User: The target is a DUF2750 domain-containing protein from Chitinophaga, possibly one domain of it: MVNQNYKINQKEIDSLINSSPETRFEYAVKRIADWEKVWTIVDDAGNIGMLTDEAKNVIFPLWPFEEFAKLCCKDEFQRFKPLAIELSEFLENYLPDYEKKGYKFSVLPLPTGKGEIMEISMFKVALDSELDRIE

The starting nanobody is: QWQLVESGGGLVQAGGSLRLSCTASGFDFSGNKMAWYRQTAGNEREWVAFILSSGTPYYAKSVKGRFTISRDNAKNTVYLQMNSLKPEDTAVYYCATRRWLDSGRGSQTYWGQGTPVTVSS

The predicted pose of the binder on its target:
């Protein structure tokens, strides 16, 4: 297990803030593969800050770094805070449960722009492809 | 209005090949991710392949190595080349894309009408 305490700098954050959802998706997959950590947001009762679309799909928001998740902890999520999930736990426990429930992912949503919405299996295929490439 | 029109389906023997096309209109095709889904009777639609605006393709395990997704941004068209077809590939194939809603938190999937593919043994 590698202890990785990467701190994203403000320049990197600024470059992503106005990027497209697809650009943020590609960035997020690469960074999650590199640093083996997924961030989401959680309230003080332990509930994940899920989103809902017009078709009433439950959407799990995820980020590659705490700093991005923290930007979204405002308004209706002001009582939420970032939660780190180790990639192995995410893949072994979160993904199978959420896929069974029919949930979707929102990848790197920001206050300035929506995250790429995708089926969980699409995200997993993209992540697996990146994990294979960097080996 | 956003439109997706699939073509190229038909009847083919196992081991054969088909090429599906999907022509898009009414939106910025070159800036959008495109996907192919398929649906068999009594089942939900399942994704088969998707391709990013950058041209990077991804495939479901069941078709990887046999199917190739590609795009031609000048023609607003996405393709699915299906080789080594099997009877279990029999389905209605749909082209899809996602439209982002003004709310910033929502999107809508746009579907074509579908093109039927039958693979006989």
């Amino acid at each position: 297990m590698v202890n990785q305490n990467y701190k994203i700098n403000q320049k990197e954050i600024d470059s992503l803030i106005n990027s497209s959802p697809e650009t943020r998706f590609e960035y997020a997959v690469k960074r999650i593969a590199d640093w083996e950590k997924v961030w989401t947001i959680v309230d003080d009762a332990g509930n994940i800050g899920m989103l809902t679309d017009e078709a009433k799909n439950v959407i799990f928001p995820l980020w590659p770094f705490e700093e991005f998740a923290k930007l979204c902890c405002k308004d209706e999520f002001q009582r939420f805070k970032p939660l780190a999930i180790e990639l192995s736990e995410f893949l072994e426990n979160y993904l199978p449960d959420y896929e069974k429930k029919g949930y979707k992912f929102s990848v790197l949503p920001l206050p300035t722009g929506k995250g790429e919405i995708m089926e969980i299996s699409m995200f997993k295929v993209a992540l697996d492809s990146e994990l294979d490439r960097i080996e | 209005q956003w439109q997706l029109v699939e073509s190229g389906g038909g009847l083919v023997q196992a081991g054969g090949s088909l090429r599906l096309s999907c022509t898009a209109s009414g939106f910025d095709f070159s800036g959008n991710k495109m996907a192919w889904y398929r649906q068999t009777a009594g089942n939900e639609r399942e994704w088969v392949a998707f391709i990013l605006s950058s041209g990077t393709p991804y495939y479901a395990k069941s078709v990887k190595g046999r199917f190739t997704i590609s795009r031609d941004n000048a023609k607003n068209t996405v393709y699915l080349q299906m080789n080594s077809l099997k009877p279990e590939d029999t389905a209605v194939y749909y082209c899809a894309t996602r439209r982002w809603l003004d709310s910033g938190r929502g999107s809508q999937t746009y579907w074509g009408q579908g093109t039927p593919v039958t693979v006989s043994s």

How does it sit?

Model: Its framework and CDR2 cover the target's helices, with Tyr37, Trp47 and Phe50 around target Met122, and Leu52 against target Glu22, Phe25 and Glu26. In CDR3, Trp100 lies along target Lys114 to Ile117. Numbering is sequential along each chain, not by an antibody scheme.

Structures and outcomes alike are computed, not measured. Each verdict reflects how a prediction rates the variant's interface against the working design, the best so far.

User: Is the nanobody predicted to bind better with W100Y?

Model: Yes, better. Trp100 rests against target Pro21 and Lys114 to Ile117. Tyrosine covers less but hydrogen-bonds to target Glu116 and the Ile117 backbone, suggesting that this strand suits a ring with a polar tip. The change is kept.

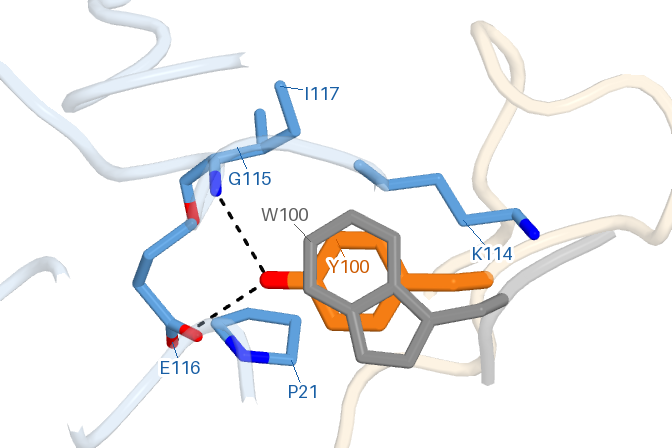
W100Y by target Pro21 and Lys114 to Ile117, with the old side chain gray, the new orange and the target blue. Only one of the repeated predictions is pictured each time, with dashes for its possible hydrogen bonds; some don't hold up in repeat predictions, and the text doesn't count them.

User: Does L52K improve predicted binding?

Model: No, it makes it far worse. No reliable pose emerges, so the new contacts are unknown. Lysine might seem suited to target Glu22 and Glu26, but leucine's nonpolar fit by target Phe25 may matter more. Leu52 stays.

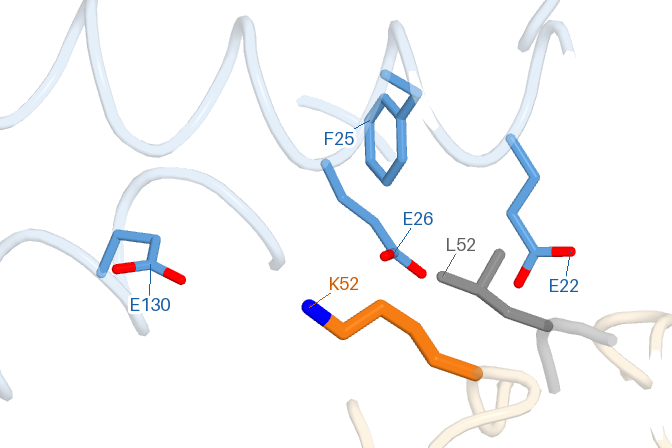
L52K by target Glu22, Phe25, Glu26 and Glu130.

User: Does the variant with K33Y and S53G bind less well than the working design?

Model: No, it is predicted to bind better. In CDR1, Tyr33 trades lysine's salt bridge to target Glu116 for packing against Glu116 and Met122. In CDR2, Gly53 loses serine's side-chain hydrogen bond to target Glu22 but keeps the backbone one, while binder Ser54 gains bonds to target Glu22 and Glu26. Both changes carry forward, and neither can take sole credit.

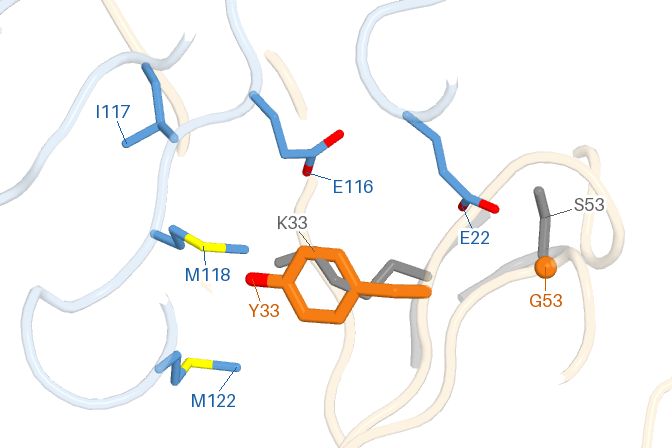
K33Y and S53G by target Glu22, Glu116 to Met118 and Met122.

User: Estimate whether F50M with G104E improves, impairs or maintains binding.

Model: It likely impairs it severely. Phe50 normally presses on target Met122, while Gly104 in CDR3 only grazes target Lys114. The variant cannot be placed reliably, so contacts cannot apportion blame. Both are dropped.

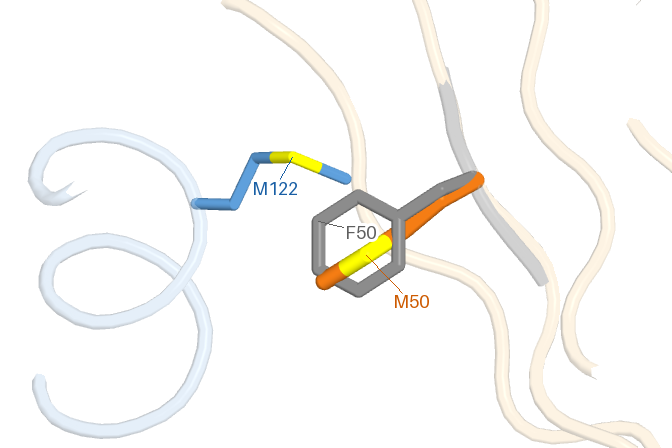
F50M by target Met122, laid onto the earlier design's pose.

User: Is the F50V variant predicted to be the better binder?

Model: No, predicted far worse, again without a dependable pose. This round isolates position 50, where valine is probably too short to replace the ring against target Met122. Phe50 stays.

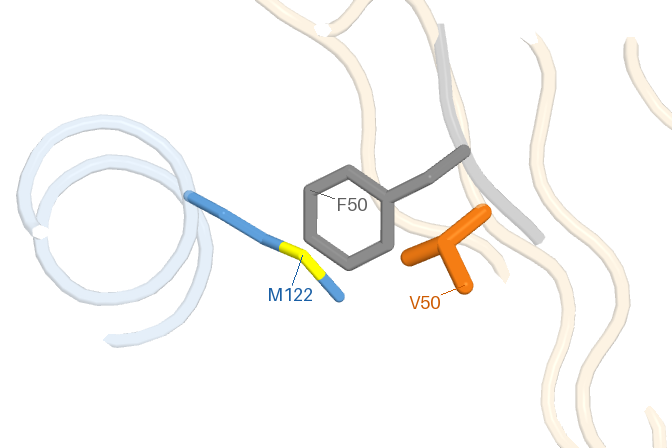
F50V by target Met122.

User: Explain what G53A does to binding.

Model: It impairs predicted binding. Ala53 keeps the backbone bond to target Glu22, but neighbouring Ser54 loses its own, and binder Tyr33 leaves target Met122. Glycine may allow a turn that even a methyl group disturbs, and it stays.

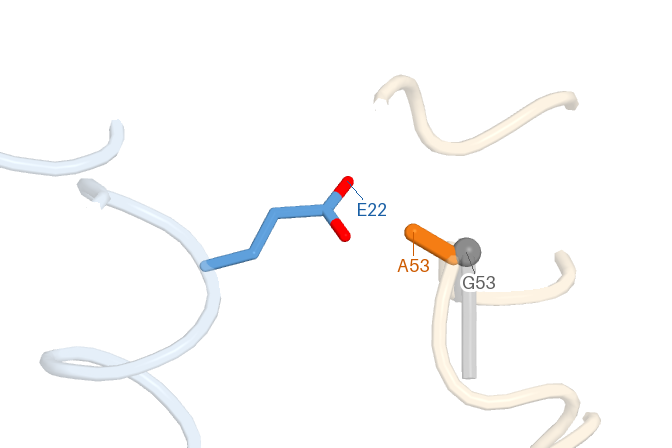
G53A by target Glu22.

User: Does the nanobody bind better with Y33V and Y100N?

Model: No, it is predicted to bind worse. Val33 touches target Glu116 but no longer Met122. Asn100 keeps only target Lys114, losing tyrosine's contacts from Gly115 to Ile117. Lost reach at either position could explain this, and both tyrosines remain.

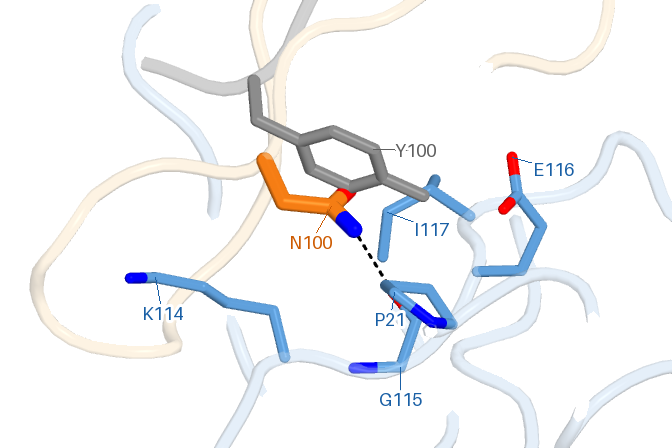
Y100N by target Pro21 and Lys114 to Ile117.

User: Does S107A improve predicted binding?

Model: Yes. Ser107 in CDR3 only brushes target Asp53 and Ile117, whereas alanine settles against Ile117 and makes a backbone hydrogen bond to target Lys104. A methyl plausibly suits that nonpolar neighbour better than a hydroxyl. Binder Arg98 also swaps its closeness to the like-charged target Lys104 for a salt bridge with Glu116, although binder Tyr100 gives up some contacts. Ala107 joins the working design.

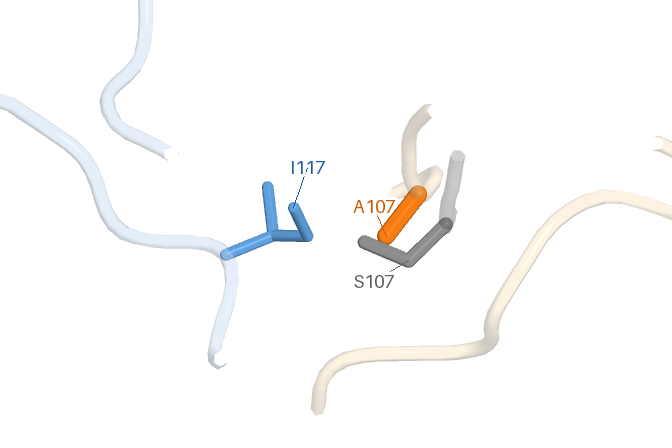
S107A by target Ile117.

User: Does the Y100E variant bind less well than the working design?

Model: Yes, less well in the prediction. Glu100 keeps target Lys114 but loses the Ile117 packing and the bond to the Gly115 backbone. A charge complementary to lysine apparently cannot replace the ring, so Tyr100 stays.

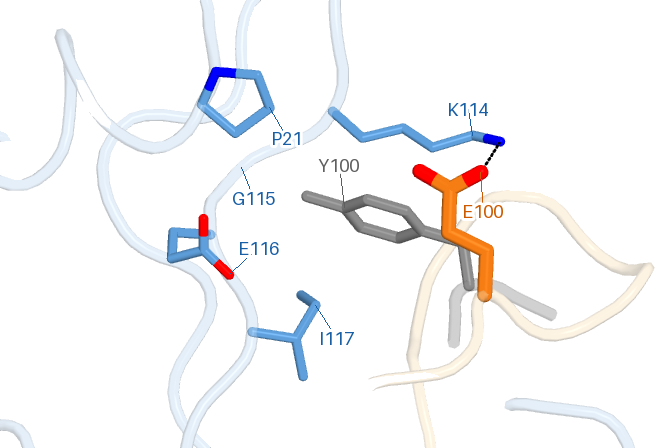
Y100E by target Pro21 and Lys114 to Ile117.

User: Estimate how L52N with R105Y affects binding.

Model: It likely impairs it greatly. The pair removes the leucine beside target Phe25 and the CDR3 charge that pairs with target Glu76. Without a trustworthy pose, either loss could be responsible. Neither change is kept.

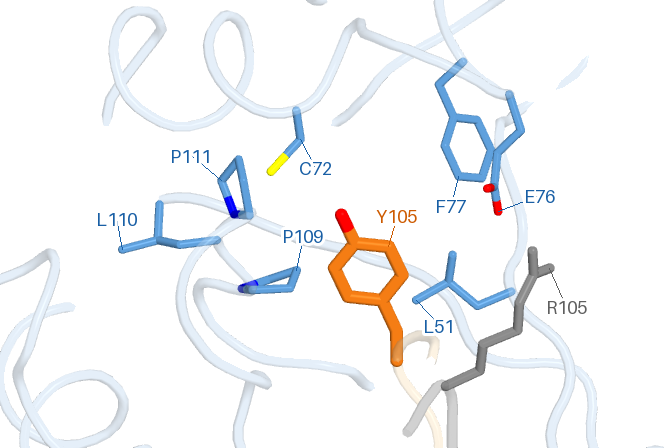
R105Y by target Leu51, Glu76, Phe77 and Pro109 to Pro111.

User: Is the variant with G31W and Y33L predicted to be the better binder?

Model: No, predicted far worse. In CDR1, Trp31 skims target Glu22 just as glycine does. Leu33 makes a backbone bond to that glutamate but loses tyrosine's contacts with target Glu116 to Met118 and Met122. That points toward position 33 without isolating it. Both are dropped.

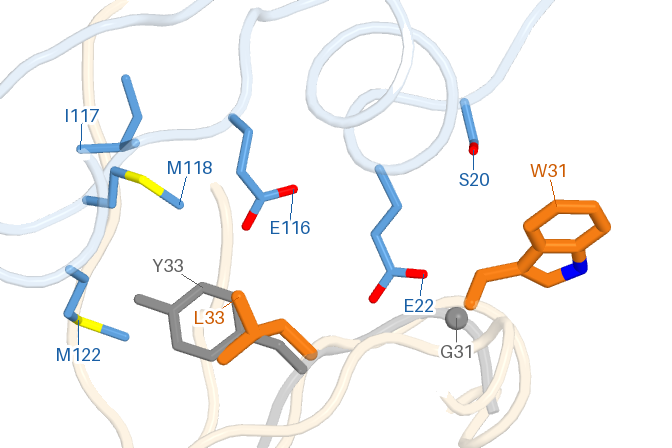
G31W and Y33L by target Ser20, Glu22, Glu116 to Met118 and Met122.

User: Explain what L52I does to binding.

Model: It impairs modelled binding. Isoleucine still meets target Glu22 and Glu26 but misses Phe25. It branches closer to the backbone than leucine, so shape seems to matter as well as nonpolar character. Leu52 remains.

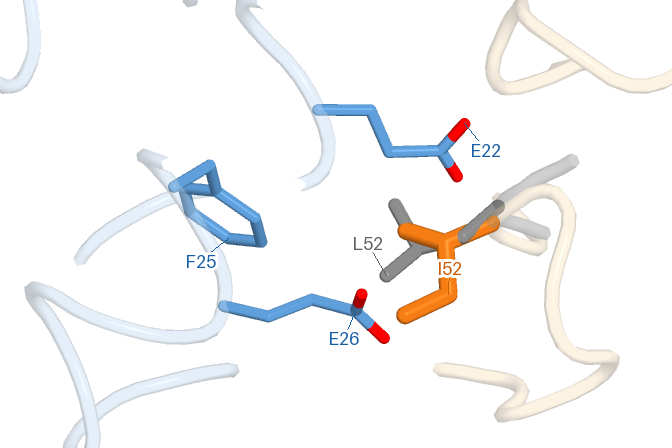
L52I by target Glu22, Phe25 and Glu26.

User: Does the nanobody bind better with L52N and Y100L?

Model: No, it is expected to bind far worse. The pair replaces the side chains resting on target Phe25 and Ile117, but the pose is too uncertain to explain the loss. Both are dropped.

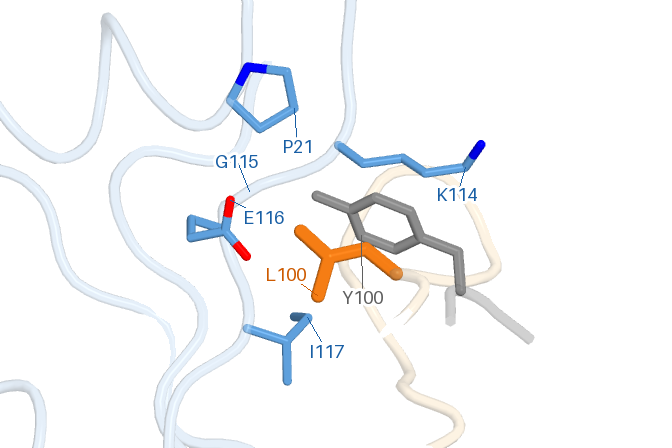
Y100L by target Pro21 and Lys114 to Ile117, laid onto the earlier design's pose.

User: Does Y100A improve predicted binding?

Model: No, it makes it much worse. Alanine keeps target Lys114 but loses Gly115 and Ile117. Binder Arg98 also loses its salt bridge, and binder Asp102 and Ser103 their backbone bonds to target Glu54. Tyrosine may therefore brace the whole loop, and it stays.

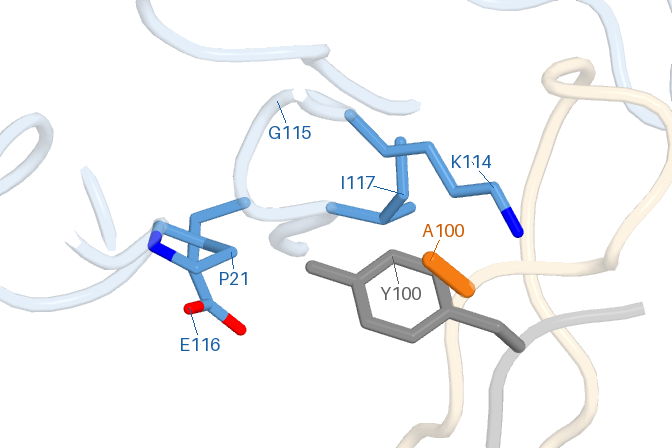
Y100A by target Pro21 and Lys114 to Ile117.

User: Does the variant with Y100D and G104N bind less well than the working design?

Model: Yes, it is predicted to bind less well. Asp100 loses target Gly115 and Ile117 and hardly reaches Lys114. Asn104 sits more fully against that lysine than glycine does, apparently without making up the difference. Neither is kept.

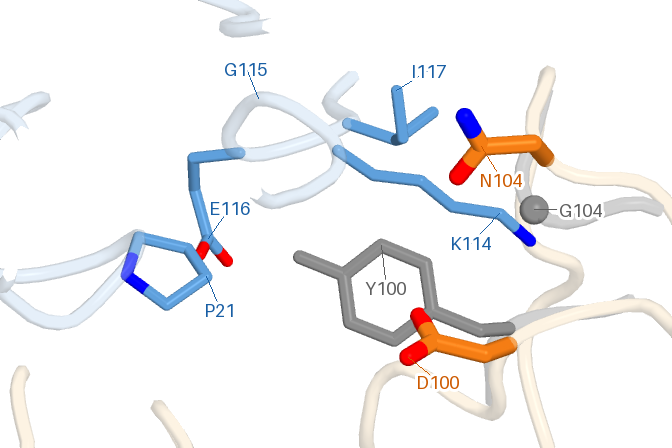
Y100D and G104N by target Pro21 and Lys114 to Ile117.

User: Estimate whether Y100V with G106M improves, impairs or maintains binding.

Model: It likely impairs it sharply. Val100 retains only target Lys114. In CDR3, Met106 leans on target Glu54, whereas glycine grazes Asp53, Ile59 and Ile117. Binder Arg98 loses its salt bridge and binder Leu101 leaves target Asp53, suggesting that either change, or both, shifts the loop. Both are dropped.

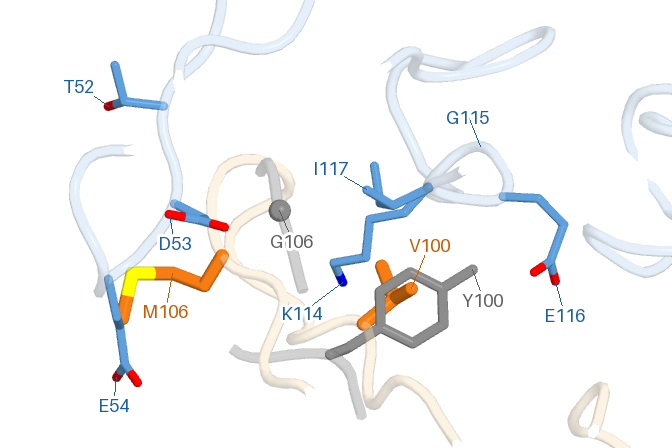
Y100V and G106M by target Thr52 to Glu54 and Lys114 to Ile117.

User: Which design comes out best overall?

Model: The one carrying K33Y, S53G, W100Y and S107A, which has a confidently modelled interface and is predicted to bind far better than the start: QWQLVESGGGLVQAGGSLRLSCTASGFDFSGNYMAWYRQTAGNEREWVAFILGSGTPYYAKSVKGRFTISRDNAKNTVYLQMNSLKPEDTAVYYCATRRYLDSGRGAQTYWGQGTPVTVSS

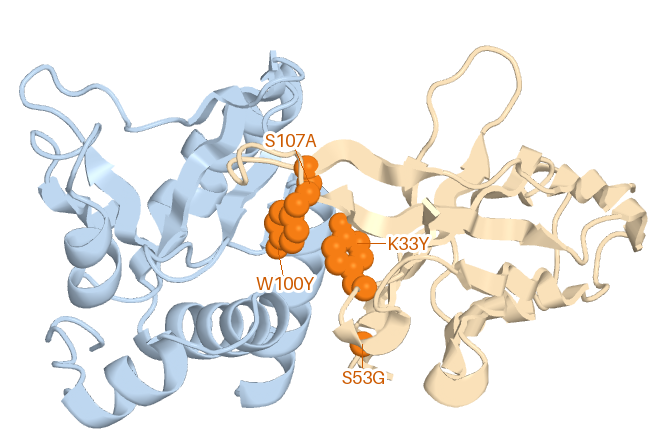
The final complex, with the target pale blue, the binder pale orange and the changed side chains as orange spheres.

User: What does this target want from a binder?

Model: The predictions favor aromatic side chains around target Met122, supplied by binder Tyr33, Tyr37, Trp47 and Phe50, with binder Tyr58 further along that helix. They favor leucine at binder position 52 to reach target Phe25, followed by glycine, whose backbone bonds to target Glu22.

In CDR3, they favor Tyr100 and a small, nonpolar Ala107 against target Ile117. Binder Arg98 and Arg105 pair with target Glu116 and Glu76, though neither arginine is tested alone.

They weigh against shrinking the rings at binder positions 50 and 100, and probably 33, against charge or altered branching at 52, and against alanine at 53. Although the target site is rich in charged residues, trading a well-fitted side chain for a complementary charge lowers predicted binding at both 52 and 100.